Engineer: A glutamine in a target loop sits among the heavy-chain side chains of this antibody Fv. The target is a low-complexity protein from Gammaproteobacteria, with this sequence: MTKPILHQNPLYQLLKAERVAEFNQRKARGEVKEGMLRGGDFRGLDLRELDADGLDLRDAYFRGADLRGVDFRNTQLEGASFCQAHFSGAFFPREISAEELRLSYDIGIRVRYNTR

The starting antibody is: VH: QVQLVESGGGVVRPGRSLRLSCAASGFTLSKYLMNWVRQAPGKGLEWVAYINYDGGSKYYRDSVKGRFTISRDDSKNTLYLQMNSLRTEDTAVYYCARKLFIGNDDDSIGFALDVWGLGTTVTVSS VL: DIVMTQSPLSLSVTPGEPASISCRSSQSLLDGDGDNALDWYLQKPGHSPQLLIYLASNRFSGVPDRFSGSGSGTEYTLKISRVEAEDVGVYYCMQNVGLKLTFGQGTKLEIK

Here is the predicted structure of the unmutated complex.
């Protein structure tokens, strides 16, 4: 059992404060590094408009988060959880089956990548 | 303030239908997960149905599957429970309940049923 | 389905004395975030239920500090350090691991 990580780096802190547009600008400047967000606590946050392309969000926690319309297709999401998150219109990496995402939504399992 | 008010209860015979409404005021219904919970006379609380933010996912207790339908009309800020083929064991006070995401920065974060409606009584008898 | 069992089902307490209510689940209530997904609700006579405790031990806003929750896994306890007249009603535990919810049978608290 692991707990969500409250990272101290300024990029994570922008997302925690729901300052998504500012995060996106700094990401576009190359300031986000691998590991800065991994295992992070994003529960209950409004993250609509997040530019998730290329982000490392493995093991992250999204319970109750608003993720509508976010494009995660090129995002590392293995081990993330989406229990009762709002993700209508979001896109997910092909490695996450619809059934796996449904289980995460319903009972909070951490999604596994399908290597088949 | 924040309030949920149910209506549409009544006395009906087995096999008949009723439609319950749950009017929300003081908050935007579409921002919340919603539930129906019932309480038979002199008995405890029993979960009935769940609906997500936009109605894309709906779940029911086994004893009401195929007979009850939960829905929401966000333009009217109202939750509904359509109850068909009613049985005597469906006799209860029906509450709608809002599921709030709550917690503090030092501790655990999760959902809980923070606002409950006033209840509406459904009596199914022959 | 997760079965929730409360004890006692009825409790009569002298004002100012402590009270303790137990809740046991048929399986662990540890959720995917590592939290114990157990809530406590109070239904006062003639009223709708109200939230007291969420995630086993966290008091909801406005709940007096004489209420405390504890426990993990399959065993949980609600304690009232000094019972007051306004605490009369029926107490329910509820598991909230996923989207299907189940309640305990309820514990009726009365004043002696």
């Amino acid at each position: 059992m692991t707990k969500p990580i409250l990272h101290q780096n300024p990029l994570y802190q922008l997302l925690k404060a729901e300052r998504v547009a500012e995060f996106n600008q700094r990401k576009a400047r190359g300031e986000v590094k691998e590991g800065m967000l991994r295992g992070g606590d994003f529960r209950g946050l409004d993250l609509r408009e997040l530019d998730a392309d290329g982000l490392d969000l493995r093991d992250a926690y999204f319970r109750g988060a608003d993720l509508r319309g976010v494009d995660f297709r090129n995002t590392q999401l293995e081990g993330a959880s989406f229990c009762q998150a709002h993700f209508s219109g979001a896109f997910f990496p092909r490695e996450i089956s619809a059934e796996e995402l449904r289980l995460s939504y319903d009972i909070g399992i951490r999604v596994r990548y399908n290597t088949r | 303030q924040v309030q949920l008010v149910e209506s549409g209860g009544g006395v009906v015979r087995p096999g008949r239908s009723l439609r319950l409404s749950c009017a929300a005021s003081g908050f935007t219904l579409s921002k919340y997960l919603m539930n129906w919970v019932r309480q038979a006379p002199g008995k405890g609380l029993e979960w009935v149905a769940y609906i997500n933010y936009d109605g894309g996912s709906k779940y029911y207790r086994d004893s009401v599957k195929g007979r009850f339908t939960i829905s929401r009309d966000d333009s009217k800020n109202t939750l509904y429970l359509q109850m068909n083929s009613l049985r005597t064991e469906d006799t209860a006070v029906y509450y709608c309940a809002r599921k709030l995401f709550i917690g503090n920065d030092d501790d655990s974060i999760g959902f809980a049923l923070d606002v409950w409606g006033l209840g509406t009584t459904v009596t199914v008898s022959s | 389905d997760i079965v929730m069992t409360q004890s006692p089902l009825s409790l009569s307490v002298t004002p100012g004395e402590p009270a303790s209510i137990s809740c046991r689940s048929s399986q662990s209530l540890l959720d995917g975030d590592g939290d114990n997904a157990l809530d406590w609700y109070l239904q006062k006579p003639g009223h709708s239920p109200q939230l007291l405790i969420y995630l086993a031990s966290n008091r909801f806003s406005g709940v007096p500090d004489r209420f405390s929750g504890s426990g993990s896994g399959t065993e949980y306890t609600l304690k009232i350090s000094r019972v007051e007249a306004e605490d009369v009603g029926v107490y329910y535990c509820m598991q909230n691991v996923g989207l299907k919810l189940t309640f305990g049978q309820g514990t009726k608290l009365e004043i002696k």

Analyst: That is Gln84, and the site also includes Arg43, Arg63, Tyr105 and Asp106. Target residues have no prefix, while H: and L: mark the antibody's heavy and light chains, each numbered sequentially. All the structures and outcomes here come from computation, not experiment.

Engineer: Is L:Asp33Tyr harmful or helpful to the complex?

Analyst: Very harmful, by prediction. In CDR-L1, L:Asp33 forms salt bridges with Arg43 and Arg63 and rests against Tyr61. The tyrosine variant has no reliable pose, but lost charge and added bulk are plausible causes.

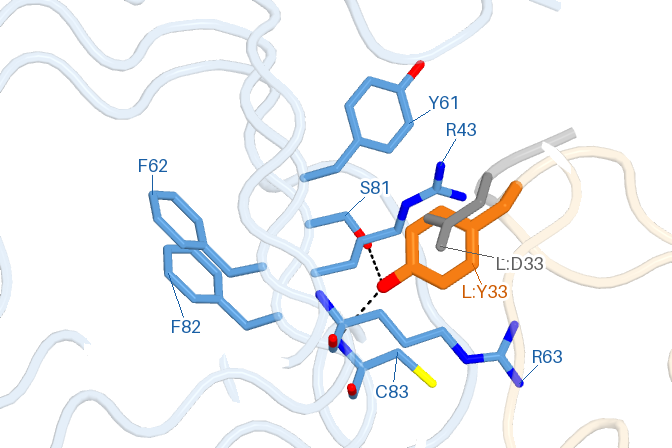
L:Asp33Tyr is shown with the old side chain in gray, the new one in orange, and target residues including Arg43, Tyr61 and Arg63 in blue. These views use one predicted model apiece and draw its polar contacts as dashes; the description keeps to bonds found in a majority of the models.

Engineer: Would L:Gly98Ser be a step backward?

Analyst: Yes, predicted binding worsens. This CDR-L3 glycine only grazes Gln84 and Asp106, and the serine variant cannot be placed with confidence. The loop may need glycine's small size or backbone freedom, though the contacts don't settle that.

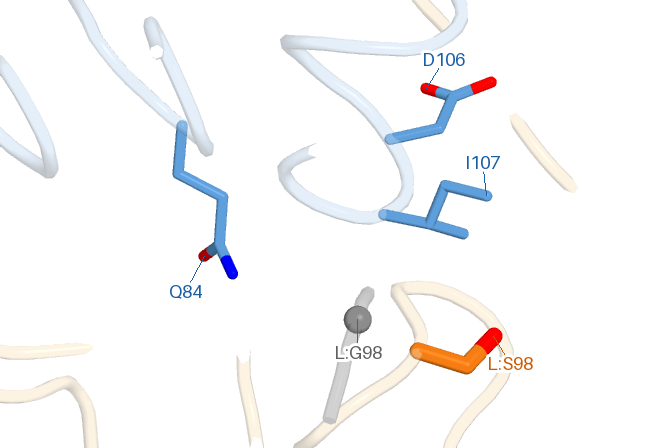
L:Gly98Ser is shown with Gln84, Asp106 and Ile107.

Engineer: Briefly, L:Asp31Ser and binding?

Analyst: It is predicted to impair it. L:Asp31 in CDR-L1 makes a salt bridge with Arg63. The new pose is uncertain, but a neutral serine cannot replace that charge pairing, which probably explains the drop.

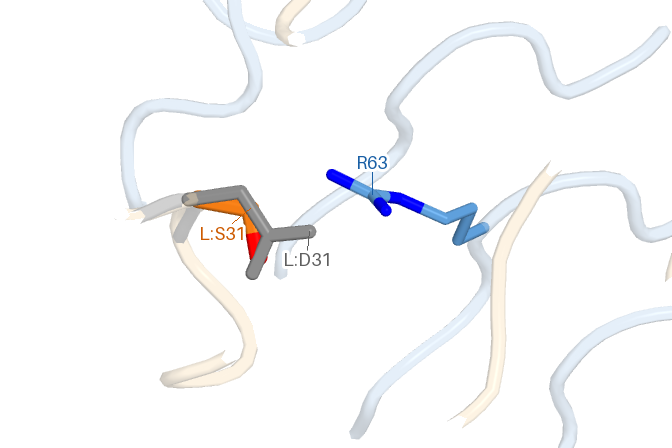
L:Asp31Ser is shown with Arg63.

Engineer: Would you label H:Asn52Lys a gain, a loss or neutral?

Analyst: A large predicted loss. H:Asn52 in CDR-H2 just brushes Tyr105, and no dependable pose emerges with lysine. So faint a contact explains little. Perhaps a long, charged side chain disturbs the neighboring H:Tyr50 and H:Tyr53, which hydrogen-bond to the target.

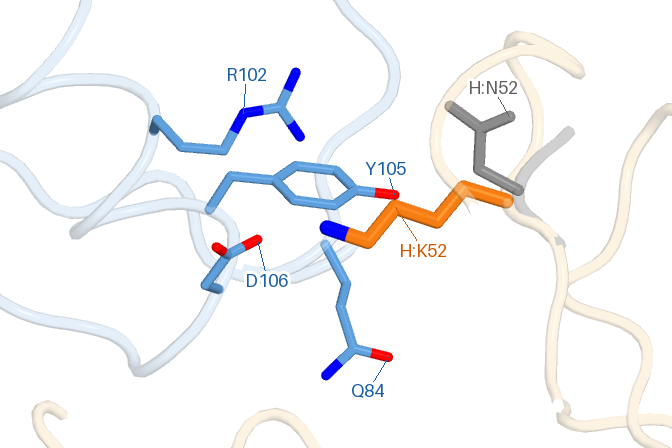
H:Asn52Lys is laid onto the earlier design's pose, with Gln84, Arg102, Tyr105 and Asp106.

Engineer: Does L:Asp33Gln help or harm?

Analyst: It harms predicted binding, though less than tyrosine does, and again the pose is unresolved. Glutamine is polar but cannot form aspartate's salt bridges with Arg43 and Arg63, which suggests that polarity alone is not enough. The starting design remains the running best.

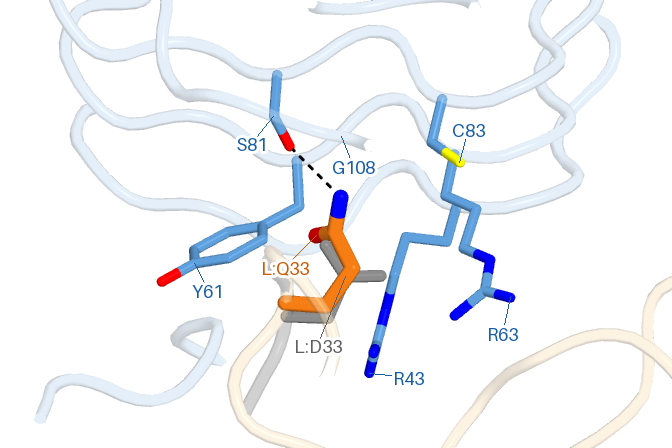
L:Asp33Gln is shown with Arg43, Tyr61 and Arg63.

Engineer: Would H:Gly103Arg set the binder back?

Analyst: No, it is a large predicted step forward and becomes the running best. The CDR-H3 glycine has no stable contact with the target, while arginine lightly touches Arg43, Gly44 and Leu45. Elsewhere, H:Asp107 gains a salt bridge with Lys16, and H:Phe101 loses its packing against Arg63. The arginine's own contacts seem too slight for such a gain, so a change in loop shape may contribute.

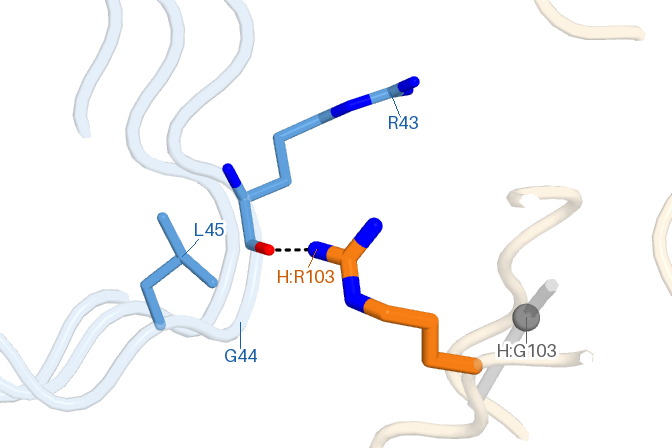
H:Gly103Arg is shown with Arg43, Gly44 and Leu45, with the old binder laid onto the new pose.

Engineer: In short, what does H:Tyr53Lys do to binding?

Analyst: It impairs it severely in the prediction. H:Tyr53 in CDR-H2 hydrogen-bonds to the backbone of Gln84 and lies against His86. The variant gives no trustworthy pose, but a flexible lysine is probably a poor substitute for a rigid ring with a hydroxyl.

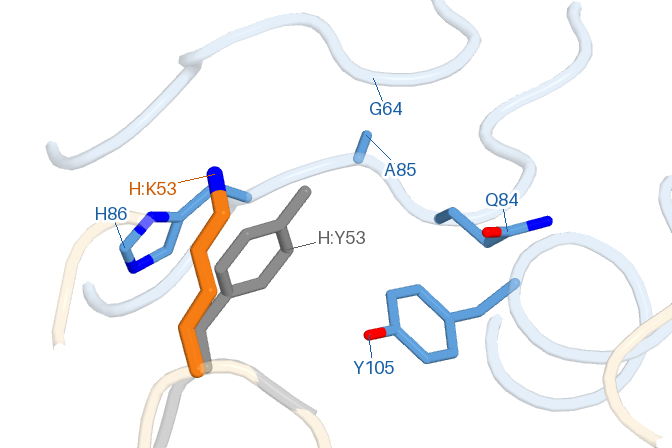
H:Tyr53Lys is laid onto the earlier design's pose, with Gln84, Ala85 and His86.

Engineer: Gain, loss or neutral for L:Leu99Val?

Analyst: A predicted gain, and it joins H:Gly103Arg in the running best. The CDR-L3 leucine sits against Gln84 and Asp106. Valine keeps both, adds Tyr105, and makes a backbone-to-backbone hydrogen bond with Asp106. The backbone of L:Gly98 also bonds to Gln84, while H:Asn52 loses its packing against Tyr105. The shorter side chain may let the loop settle closer.

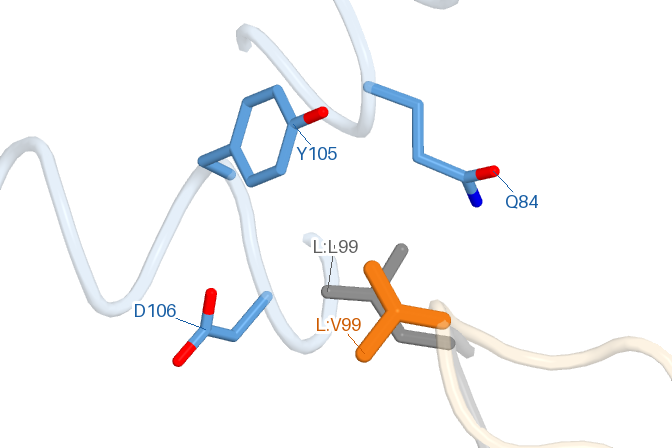
L:Leu99Val is shown with Gln84, Tyr105 and Asp106.

Engineer: Is H:Phe111Ser harmful or helpful?

Analyst: Harmful, as modelled. This CDR-H3 ring covers Arg63, Gly64 and Gln84, whereas serine makes no lasting contact. H:Phe101 shifts from Arg43 and Gly44 to Gly64, and H:Arg103 pairs with Asp41 but also nears the like-charged Lys16. These shifts apparently fail to make up for the missing ring.

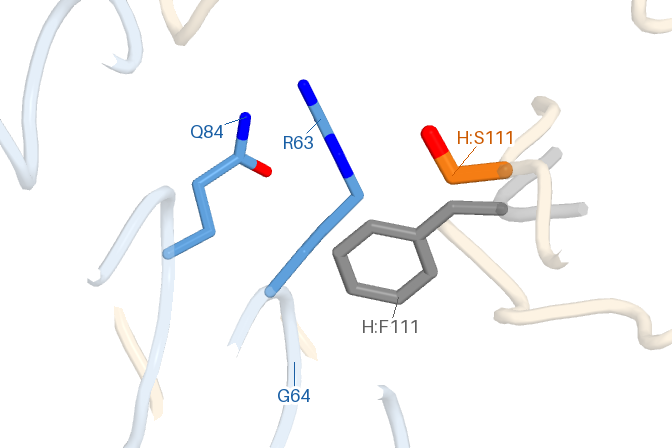
H:Phe111Ser is shown with Arg63, Gly64 and Gln84.

Engineer: Would L:Asp33Trp be a step backward?

Analyst: Yes, predicted binding worsens sharply, and the pose is uncertain. Like tyrosine and glutamine, tryptophan gives up the charge that pairs with Arg43 and Arg63. Both aromatics fare worse than glutamine, so bulk probably adds a penalty of its own.

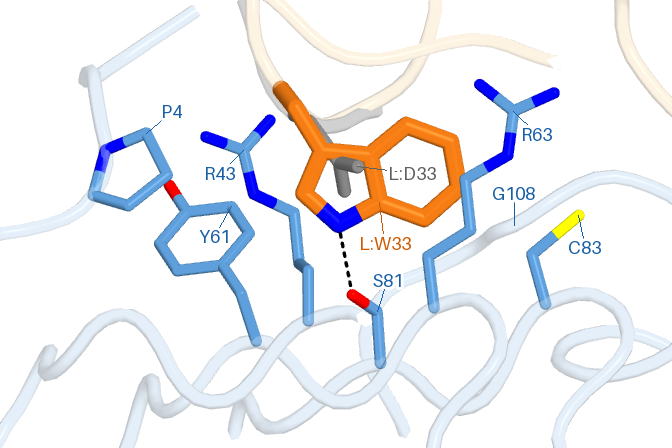
L:Asp33Trp is shown with Arg43, Tyr61 and Arg63.

Engineer: Briefly, H:Tyr59Trp and binding?

Analyst: It is expected to impair it. At this CDR-H2 position, both rings press against Asp106 and hydrogen-bond to it. H:Ser57 gains a bond to Asp106, H:Asn52 meets Tyr105, and H:Phe101 meets Gly64. However, L:Gly98 loses its bond to Gln84, and L:Val99 leaves Tyr105. The larger ring may unsettle CDR-L3, but this mixed exchange gives no clear explanation.

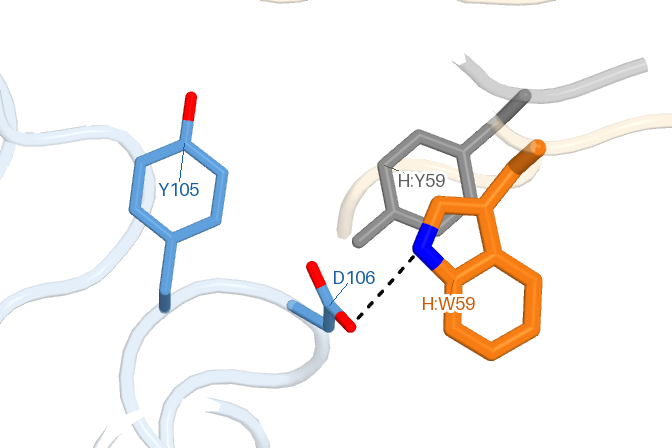
H:Tyr59Trp is shown with Tyr105 and Asp106.

Engineer: How would you label H:Ile109Pro: gain, loss or neutral?

Analyst: A large predicted gain, and it is carried into the running best. Proline rests against Arg43, as isoleucine does. H:Phe101 adds packing against Gly64 and H:Arg103 against Gly44, while L:Gly98 loses its backbone bond to Gln84. Proline restricts the backbone, so it may hold CDR-H3 in a shape that fits over these target glycines.

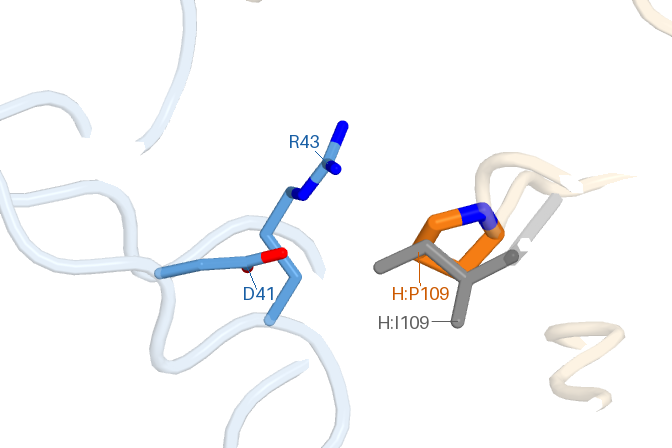
H:Ile109Pro is shown with Asp41 and Arg43.

Engineer: Does H:Phe111Asn harm or help the complex?

Analyst: It does considerable harm in the prediction. Where phenylalanine lies across Arg63, Gly64 and Gln84, asparagine only skims Gln84. H:Tyr50 loses its hydrogen bond and packing with Gln84, and H:Arg103 loses its bond to the Gly44 backbone, though L:Leu30 picks up Met1. Together with the serine round, this suggests that smaller polar residues cannot fill the ring's place.

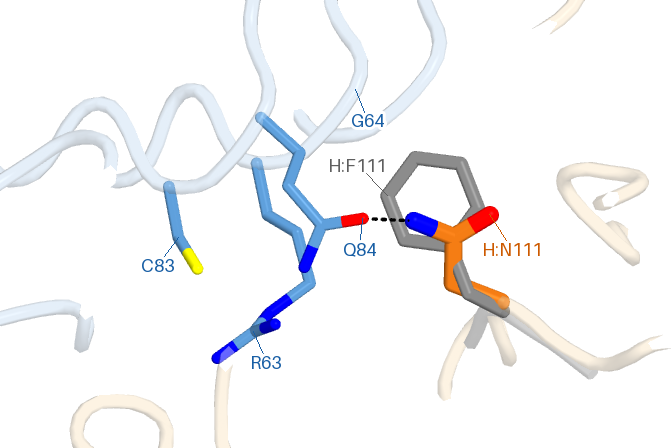
H:Phe111Asn is shown with Arg63, Gly64, Cys83 and Gln84.

Engineer: On the present running best, would H:Tyr53Lys be a step backward?

Analyst: Yes, predicted binding worsens, though less steeply than in its earlier round. Lysine still lies against His86 but lacks tyrosine's bond to the Gln84 backbone, and H:Tyr50 also loses its bond to Gln84. H:Asp54 gains packing and a hydrogen bond with His86, and H:Ser57 meets Tyr105. The bonds to Gln84 seem to be worth more than these replacements.

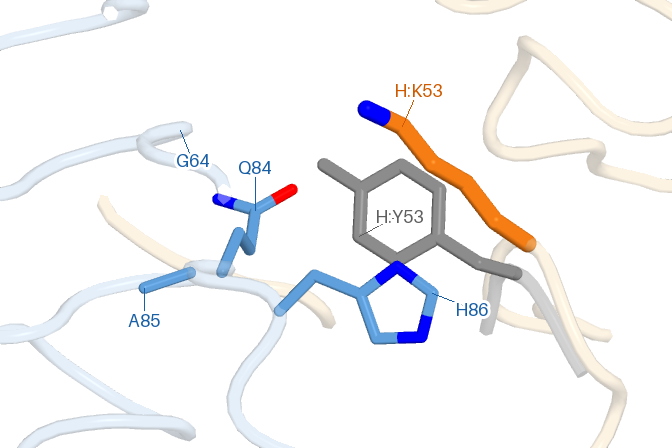
H:Tyr53Lys is shown with Gly64, Gln84, Ala85 and His86.

Engineer: In brief, L:Gly34Asn and binding?

Analyst: Essentially no predicted effect, so the running best keeps its glycine. That CDR-L1 residue grazes Thr2 and Lys3, while asparagine rests against Met1. Exchanging contacts at the target's N-terminus appears to matter little here.

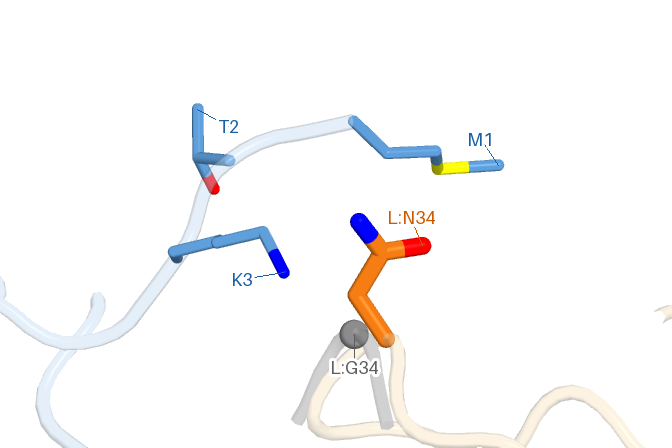
L:Gly34Asn is shown with Met1, Thr2 and Lys3.

Engineer: Which design ranks highest overall?

Analyst: H:Gly103Arg + H:Ile109Pro + L:Leu99Val, which has a confidently modelled interface and ranks far above the start in predicted binding. Its sequence is: VH: QVQLVESGGGVVRPGRSLRLSCAASGFTLSKYLMNWVRQAPGKGLEWVAYINYDGGSKYYRDSVKGRFTISRDDSKNTLYLQMNSLRTEDTAVYYCARKLFIRNDDDSPGFALDVWGLGTTVTVSS VL: DIVMTQSPLSLSVTPGEPASISCRSSQSLLDGDGDNALDWYLQKPGHSPQLLIYLASNRFSGVPDRFSGSGSGTEYTLKISRVEAEDVGVYYCMQNVGVKLTFGQGTKLEIK

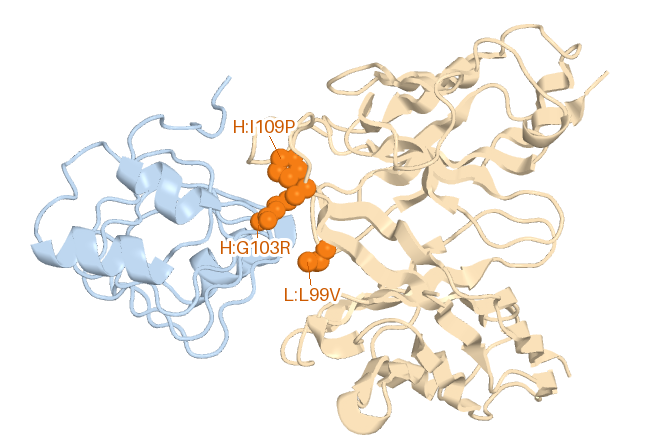
The whole final complex is shown with the target in pale blue, the binder in pale orange, and the side chains that differ from the start as orange spheres.

Engineer: So what does this target want from a binder?

Analyst: The predictions favor compact acidic side chains facing its arginines: L:Asp31 at Arg63, L:Asp35 at Arg43, and L:Asp33 at both. Around Gln84 they favor the aromatic rings of H:Tyr53 and H:Phe111. H:Leu33, H:Tyr50 and H:Lys99 also engage that glutamine, and H:Asp54 bonds to Ser88, although no substitution tests these positions or L:Asp35.

At the helix bearing Tyr105 and Asp106, they prefer L:Val99 to leucine and H:Tyr59 to tryptophan. In CDR-H3, where H:Phe101 spans Arg43, Gly44, Arg63 and Gly64, they favor the rigid H:Pro109 and the long, charged H:Arg103, which in the final model pairs with Glu18 and bonds to the Gly44 backbone.

They disfavor removing the charge of L:Asp31 or L:Asp33, especially with a bulky ring at the latter. They also weigh against lysine in place of H:Asn52 or H:Tyr53, small polar residues in place of H:Phe111, and serine in place of L:Gly98.